# Side-chain replacements in a nanobody designed against an HxlR-type protein

The target was an HxlR-type helix-turn-helix domain-containing protein from the Bacteroidota/Chlorobiota group, possibly represented here by a single domain. The modelled site combined helices, strands and loops.

Target sequence: MKEKKEISLEKPCSVGKAMGIIKGRWSFPIIRALMQETLRFKELERAVFSINTRMLVKELKELANEGLITRKAYATVPPTVEYSLTEKGRALRPVIAEIEKWSANFL

Starting nanobody (VHH) sequence: QLQLVESGGGLVQAGGSLRLSCTASGSTDPNGWFRQGPGKEREFVAYIDSWNGNTYYADSVKGRFTISRDNAKNTLYLQMNSLKSEDTAVYYCAADYEDAGDFFVWGKGTRVTVSS

Folding the sequences together gives this model.
């Protein structure tokens, strides 16, 4: 009997990986806001309930590092920066929809 | 309260050099320089993007001005070489709060006068 092999088959890499990537309290709310349109920082701050500036910067950097959003900088006066979803980020739409459905039914 | 303080301005002869400094109170990191000449609108001078370190310069200053940051001192610099009378202006630093991309903190400015 190979008990150790079943532990490796249980490797929760797929679910665990996903939760390691999308781990911030505001990660899904931010992604949801960006599914509707490309937004600037202040627009995101207003769209995401209870987030403050410092936390929004932190979450955006993490989401960008994971390839879920992109940041485009423009050398205008003043400089402007816009945030939008990548293809990888947009692929989370069905996941967010199921989270919302579950929340509506049980919370 | 967020504040940006510029320093290093003054009177200099054409062809000379100055280095401007900008320090921030609190957690704001300055990353842009702008200027306003007499009777003109404020214009872009230089910008450093904290995410990737890329620098951007207005065409009028390219090759003469260098933006840099000393992270240990939380200080933004603008090295201005080969100054021309056209560079006479009030120079402002600006902060893109923690790279958010919205400049919402401006300094009071430091005056640079280039005499011919």
């Amino acid at each position: 009997m190979k008990e150790k092999k079943e532990i490796s088959l249980e490797k929760p890499c797929s679910v665990g990986k996903a939760m390691g990537i999308i781990k911030g309290r505001w990660s899904f709310p931010i992604i949801r806001a960006l599914m509707q349109e490309t937004l600037r920082f202040k627009e995101l701050e207003r769209a995401v309930f209870s987030i403050n500036t410092r936390m929004l910067v932190k979450e955006l950097k993490e989401l960008a590092n994971e390839g879920l959003i992109t940041r485009k900088a423009y050398a205008t006066v003043p400089p402007t920066v816009e945030y939008s979803l990548t293809e990888k980020g947009r692929a989370l739409r069905p996941v967010i929809a199921e989270i919302e459905k579950w929340s509506a039914n049980f919370l | 309260q967020l504040q940006l303080v510029e320093s290093g301005g003054g009177l200099v002869q054409a062809g000379g050099s100055l280095r401007l400094s900008c320090t921030a109170s609190g957690s704001t990191d300055p990353n842009g320089w702008f200027r306003q000449g007499p009777g003109k609108e404020r214009e872009f001078v230089a910008y450093i993007d904290s995410w990737n370190g890329n620098t951007y310069y207005a065409d009028s200053v390219k090759g003469r001005f260098t933006i840099s940051r000393d992270n240990a001192k939380n200080t933004l610099y603008l090295q201005m070489n080969s100054l021309k009378s056209e560079d006479t202006a009030v120079y402002y630093c600006a902060a893109d709060y923690e790279d958010a991309g919205d400049f919402f903190v401006w300094g009071k400015g430091t005056r640079v006068t280039v005499s011919s």

On the target, the site comprised helical residues F41, K42, E45, T53, R54, V57, L60, K61 and A64, strand residues R71, A73, Y74, V81 and Y83, and loop residues R40 and A75 to P79. Numbering runs sequentially along each chain and follows no antibody scheme.

All structures and binding effects came from computation, not experiment. Each step applied replacements to the best nanobody so far, called the reference, and was judged against it. The first reference was the starting design, which could not be placed reliably on the target.

## Step 1: S27→Q, W51→V, D99→E and G101→H

With S27→Q, W51→V, D99→E and G101→H, the nanobody was predicted to bind more weakly, and the variant was discarded. The set removed a large aromatic side chain and enlarged the other three, but neither design had a dependable binding geometry from which to explain the loss.

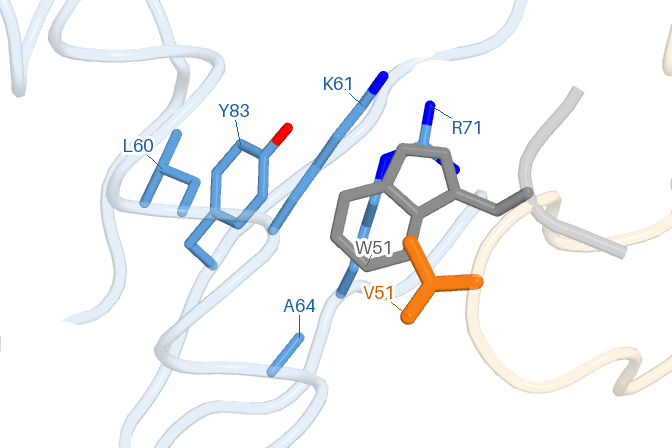
W51→V is shown with target L60, K61, A64, R71 and Y83, with the old side chain gray, the new one orange and target residues blue. The close-ups each come from a single predicted structure, whose polar contacts are dashed; the text follows the consensus of the predictions, so the two can differ.

## Step 2: D49→Y, Y97→W, A100→V and D102→Q

Computed binding went down after D49→Y, Y97→W, A100→V and D102→Q, so the starting design remained the reference. The nanobody lost two negative charges and gained bulk. Its placement stayed uncertain, leaving the cause unresolved.

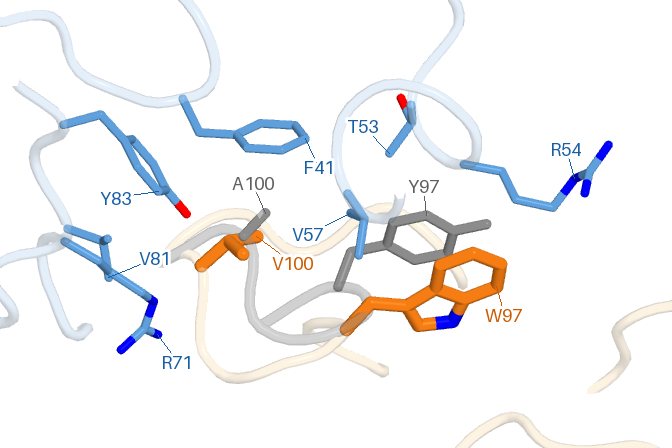
A100→V and Y97→W are shown with target F41, T53, V57 and Y83.

## Step 3: Y47→K, D99→E and G101→S

The variant carrying Y47→K, D99→E and G101→S ranked about the same as the reference and was not adopted. Exchanging an aromatic ring for a positive charge, lengthening an acid and adding a hydroxyl produced no well-defined complex.

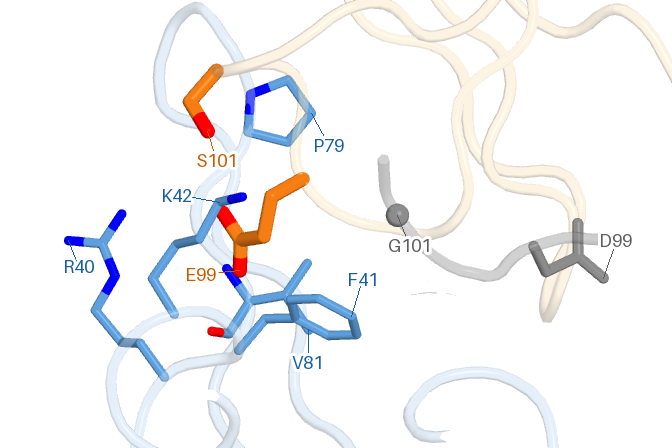
D99→E and G101→S are shown with target R40, F41, K42, P79 and V81, with the old binder laid onto the new pose.

## Step 4: N52→D, E98→D, A100→S and F103→Y

Together, N52→D, E98→D, A100→S and F103→Y left predicted affinity essentially unchanged, and the reference was retained. Nanobody positions 100 and 103 each gained a hydroxyl, position 52 became acidic and position 98 stayed so. No trustworthy binding arrangement emerged.

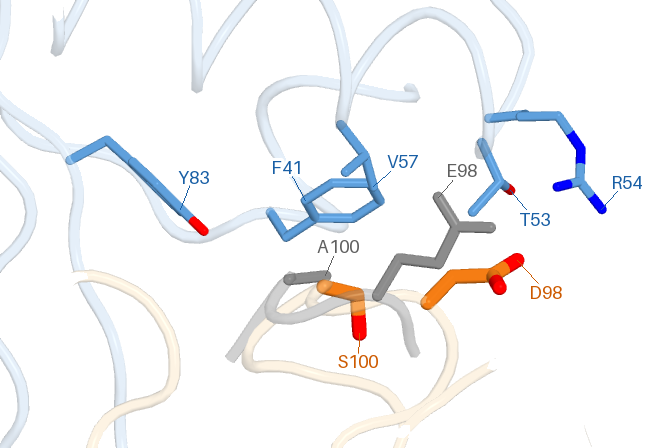
E98→D and A100→S are shown with target F41, T53, R54, V57 and Y83.

## Step 5: G101→I

The single replacement G101→I made little difference to computed binding and was not kept. Isoleucine adds hydrophobic bulk and restricts the backbone relative to glycine, but with neither design convincingly positioned, this tolerance said little about the interface.

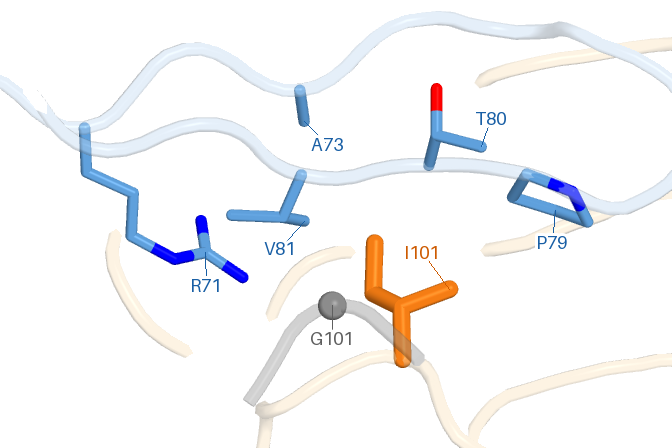
G101→I is shown with target R71, A73, P79, T80 and V81.

## Step 6: W51→D, D96→Q, D99→Y and G101→M

Combining W51→D, D96→Q, D99→Y and G101→M gave a design that ranked worse, and it was set aside. As in step 1, losing nanobody W51 accompanied a decline. This hinted at a role for the tryptophan, although other residues changed too and no reliable contacts were available.

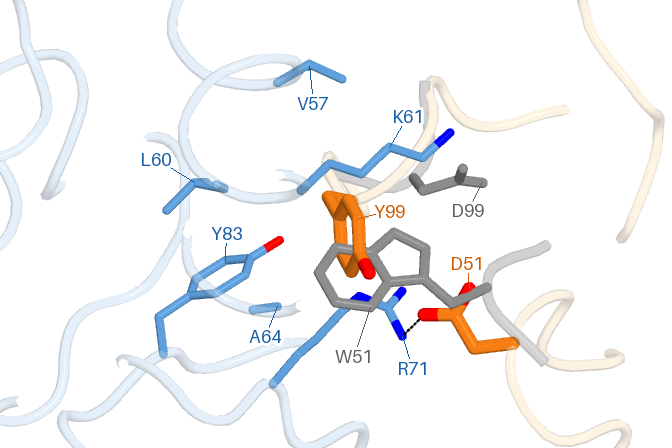
D99→Y and W51→D are shown with target V57, L60, K61, A64, R71 and Y83.

## Step 7: E98→Q, A100→S, F103→Y and F104→W

After E98→Q, A100→S, F103→Y and F104→W, the nanobody was predicted to bind far more tightly, and it became the reference. It now adopted a defined position. Nanobody S100 lay against target F41, and its backbone formed a hydrogen bond to target Y83. Nanobody Y103 rested on target F41 and K42 and hydrogen-bonded to target E45. The new W104 covered target P78 and P79, whose proline rings suit a broad aromatic face, while nanobody Q98 only grazed target T53, R54 and V57.

A100→S and F103→Y had brought no net gain in step 4. The difference therefore probably involved the larger ring at 104, the neutral side chain at 98 near positively charged target R54, or the absence of N52→D. No variant separated these possibilities.

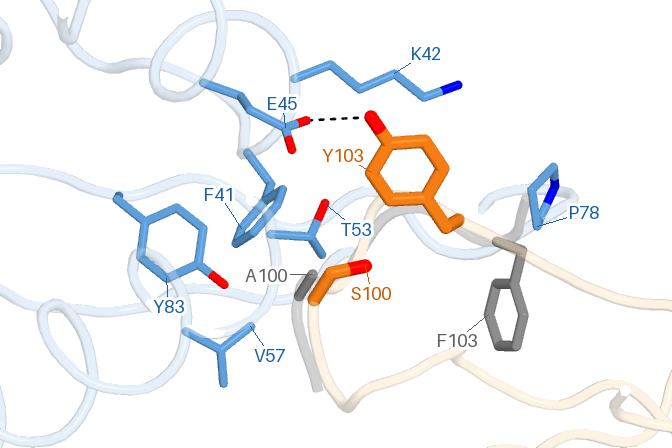
A100→S and F103→Y are shown with target F41, K42, E45 and Y83.

## Step 8: N52→D, Q98→D, G101→P and W104→F

Predicted affinity decreased with N52→D, Q98→D, G101→P and W104→F, and the step 7 design stayed in place. In that reference, nanobody N52 had no persistent contact, Q98 and G101 were marginal, and W104 lay on target P78 and P79. The variant had no settled orientation. A smaller ring against the prolines may have contributed, as may the added acids or the stiffer loop.

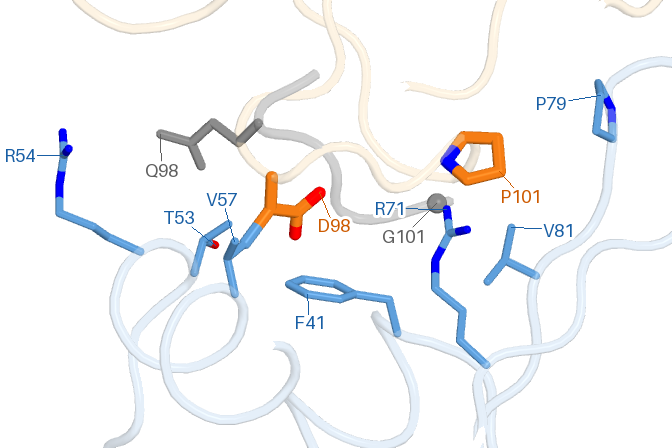
Q98→D and G101→P are shown with target F41, R54, V57, R71, P79 and V81.

## Step 9: S50→E, Y56→M and D99→Q

Computed binding went up with S50→E, Y56→M and D99→Q, and all three were carried forward. Nanobody Y56 had only brushed target A73, whereas the flexible, nonpolar methionine lay along target A73, Y74 and A75. Nanobody position 99 gave up a salt bridge with target K61 and formed a hydrogen bond from its backbone to target R71. Position 50 lost its slight contact with that arginine.

Elsewhere, nanobody Y97 settled against target T53, and nanobody Q98 against target V57. The broader packing plausibly outweighed the lost salt bridge, though no single replacement could be credited.

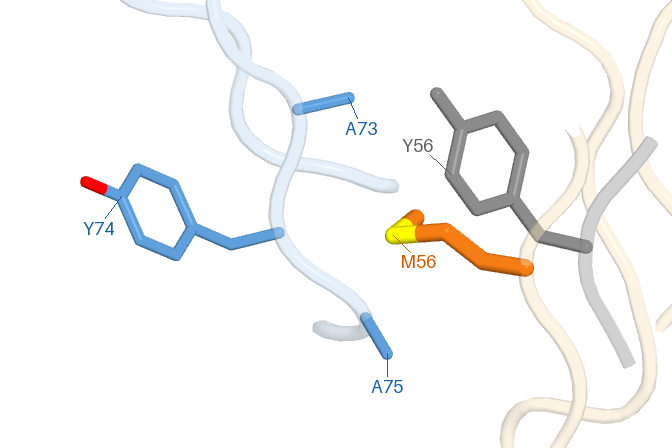
Y56→M is shown with target A73, Y74 and A75.

## Step 10: D96→S

On its own, D96→S increased predicted affinity, giving a new reference. Neither aspartate nor serine touched the target consistently, so direct contacts did not explain the gain. An indirect effect on the shape or charge of the nanobody loop was possible.

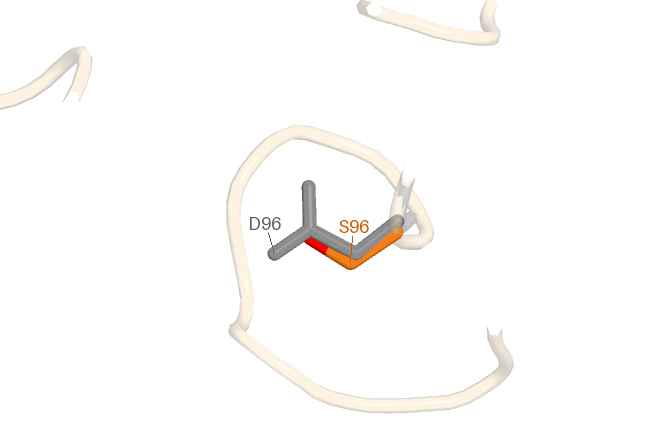
D96→S is shown with no target residue close enough to be drawn.

## Step 11: Y97→F, S100→P and D102→P

The design with Y97→F, S100→P and D102→P ranked far worse and was dropped. In the reference, nanobody Y97 contacted target T53 and V57, and nanobody S100 engaged target F41 and Y83. Nanobody D102 sat against target F41 and K42 and hydrogen-bonded to their backbone. The variant could no longer be placed reliably. Proline cannot reproduce the hydrogen bonds of an aspartate side chain, and two prolines may also have distorted the loop.

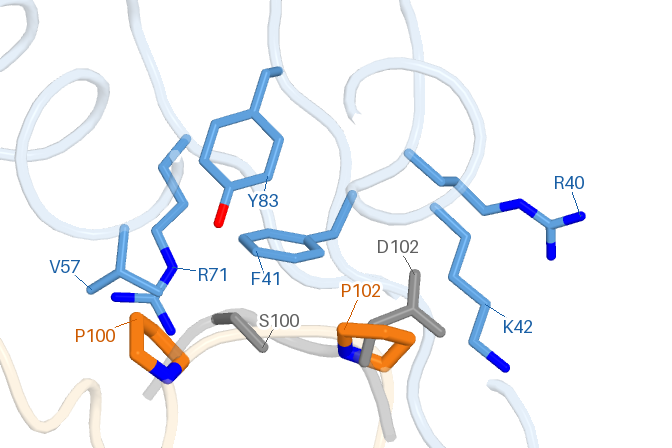
S100→P and D102→P are shown with target R40, F41, K42 and Y83.

## Step 12: E50→Q, W51→Y and D102→N

With E50→Q, W51→Y and D102→N, the nanobody was predicted to bind much more weakly, and the reference stood. Although chemically conservative, the set left no clear binding geometry. Nanobody E50 had been at most peripheral to target R71, but nanobody W51 had spanned target L60, K61, A64, R71 and Y83, a surface that tyrosine may cover less fully. Neutral asparagine at 102 may also accept hydrogen bonds from the target backbone less effectively than aspartate.

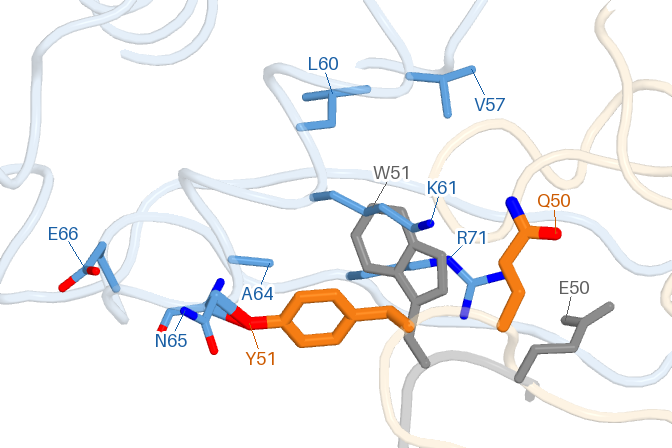
W51→Y and E50→Q are shown with target L60, K61, A64 and R71.

## Step 13: Y47→I, E50→R and Y103→P

Introducing Y47→I, E50→R and Y103→P sent computed binding sharply down, and none was kept. The nanobody lost the Y47 ring from target A73 and P79, along with the contacts its Y103 had made with target F41, K42 and E45. Its position became uncertain. Loss of aromatic packing was a likely cause, possibly compounded by placing a positive charge near target R71.

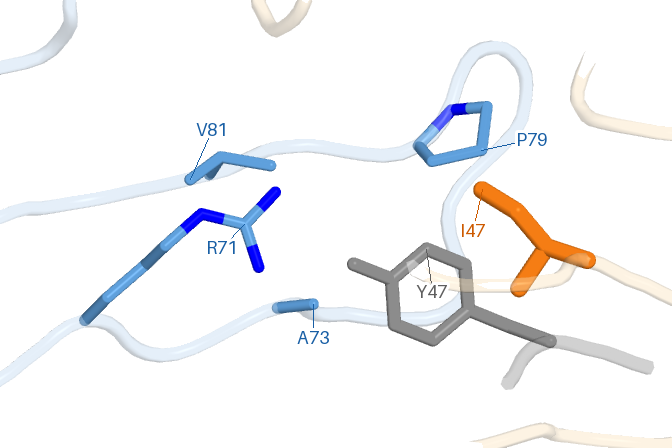
Y47→I is shown with target R71, A73, P79 and V81.

## Step 14: Q98→D, Q99→D, G101→P and W104→F

The variant bearing Q98→D, Q99→D, G101→P and W104→F was predicted to bind far worse and was rejected. Nanobody F104 still lay on target P78 and P79 but, lacking the indole NH, lost the hydrogen bond that tryptophan made to the P79 backbone in the reference. Nanobody position 98 left target V57 and only skimmed target R54, while position 99 traded its hydrogen bond to target R71 for contact with V57.

Nanobody P101 packed against target F41 and V81, where glycine had made only faint contact with target P79 and V81. However, nanobody Y97 separated from target T53 and V57, and nanobody S100 lost its bond to target Y83. The new packing apparently could not offset disruption along the loop.

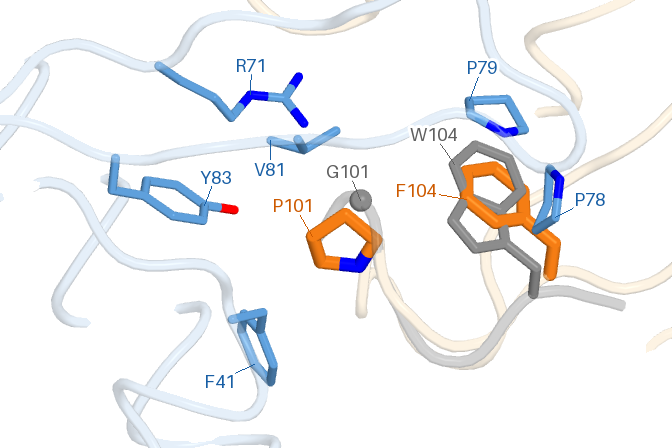
W104→F and G101→P are shown with target F41, P78, P79, V81 and Y83.

## Step 15: D102→Y

Predicted affinity decreased greatly with D102→Y alone, so the aspartate was retained. Its hydrogen bonding to the backbone of target F41 and K42 gave way to a glancing contact between tyrosine and K42. Hydrogen bonds from nanobody Q99, S100 and Y103 to target R71, Y83 and E45, respectively, also disappeared.

A compact carboxylate is well suited to backbone NH groups exposed near the start of a helix, and D102 probably anchored the surrounding loop in this way. That reading also fitted the declines seen when glutamine, proline or asparagine occupied this position alongside other replacements.

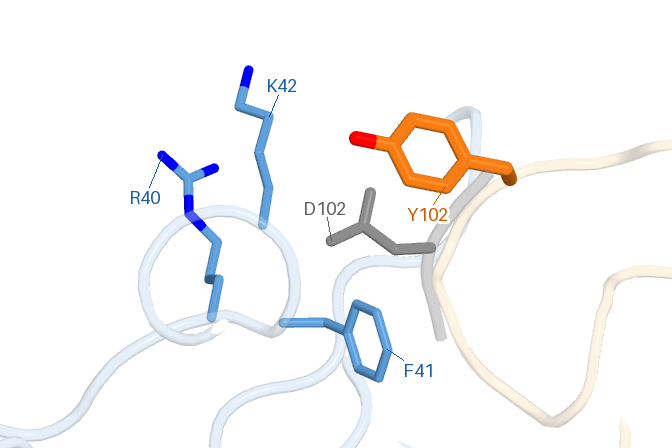
D102→Y is shown with target R40, F41 and K42.

## Step 16: Y47→N, D49→Y, S100→P and W104→F

With Y47→N, D49→Y, S100→P and W104→F, the design ranked far worse and was not taken forward. No dependable complex remained. The set removed the Y47 ring from target A73 and P79, the D49 charge that paired with target R71, and the W104 donor to the target P79 backbone. It also constrained nanobody position 100 beside target F41 and Y83. Any of these could have contributed.

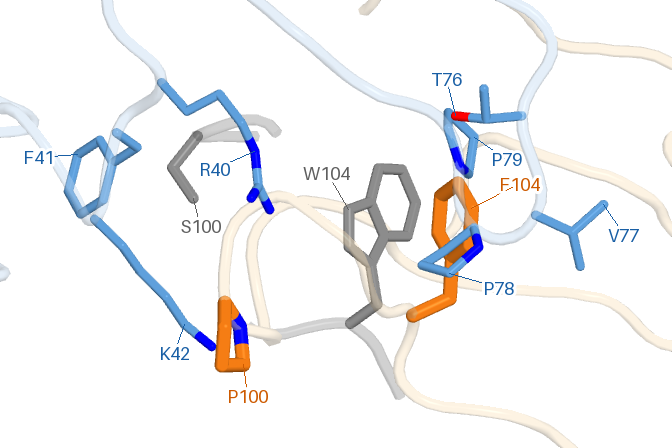
S100→P and W104→F are shown with target F41, K42, V77, P78 and P79, with the variant laid onto the earlier design's pose.

## The resulting design

The best design was that of step 10, which carried S50→E, Y56→M, D96→S, E98→Q, D99→Q, A100→S, F103→Y and F104→W. It ranked far better than the start, although its interface was predicted with only moderate confidence.

Final nanobody sequence: QLQLVESGGGLVQAGGSLRLSCTASGSTDPNGWFRQGPGKEREFVAYIDEWNGNTMYADSVKGRFTISRDNAKNTLYLQMNSLKSEDTAVYYCAASYQQSGDYWVWGKGTRVTVSS

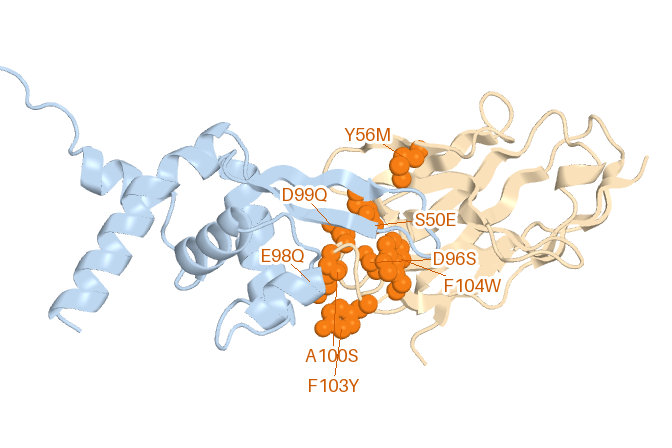
The final complex is shown with the target pale blue, the binder pale orange and side chains that differ from the start as orange spheres.

## What the predictions favored

Around target F41 and K42, the predictions favored a short, acidic hydrogen-bond acceptor at nanobody position 102, the clearest individual requirement. It was accompanied by a small serine at 100 and a tyrosine at 103 that reached target E45. Neutral residues at nanobody positions 96, 98 and 99 were preferred to the original acids, although only D96→S was tested alone.

The target stretch from A73 to P79 was matched by aromatic and nonpolar side chains: nanobody Y47, M56 and W104, supported by the untested F34, F44 and W106. Nanobody W51 supplied a broad ring against target L60, K61 and A64, and nanobody D49 provided a countercharge for target R71.

The predictions argued against replacing nanobody D102. On the less direct evidence of combined replacements, they also disfavored shrinking the aromatics at 47, 51, 103 and 104, restoring acids at 98 and 99, and introducing proline anywhere from 100 to 103.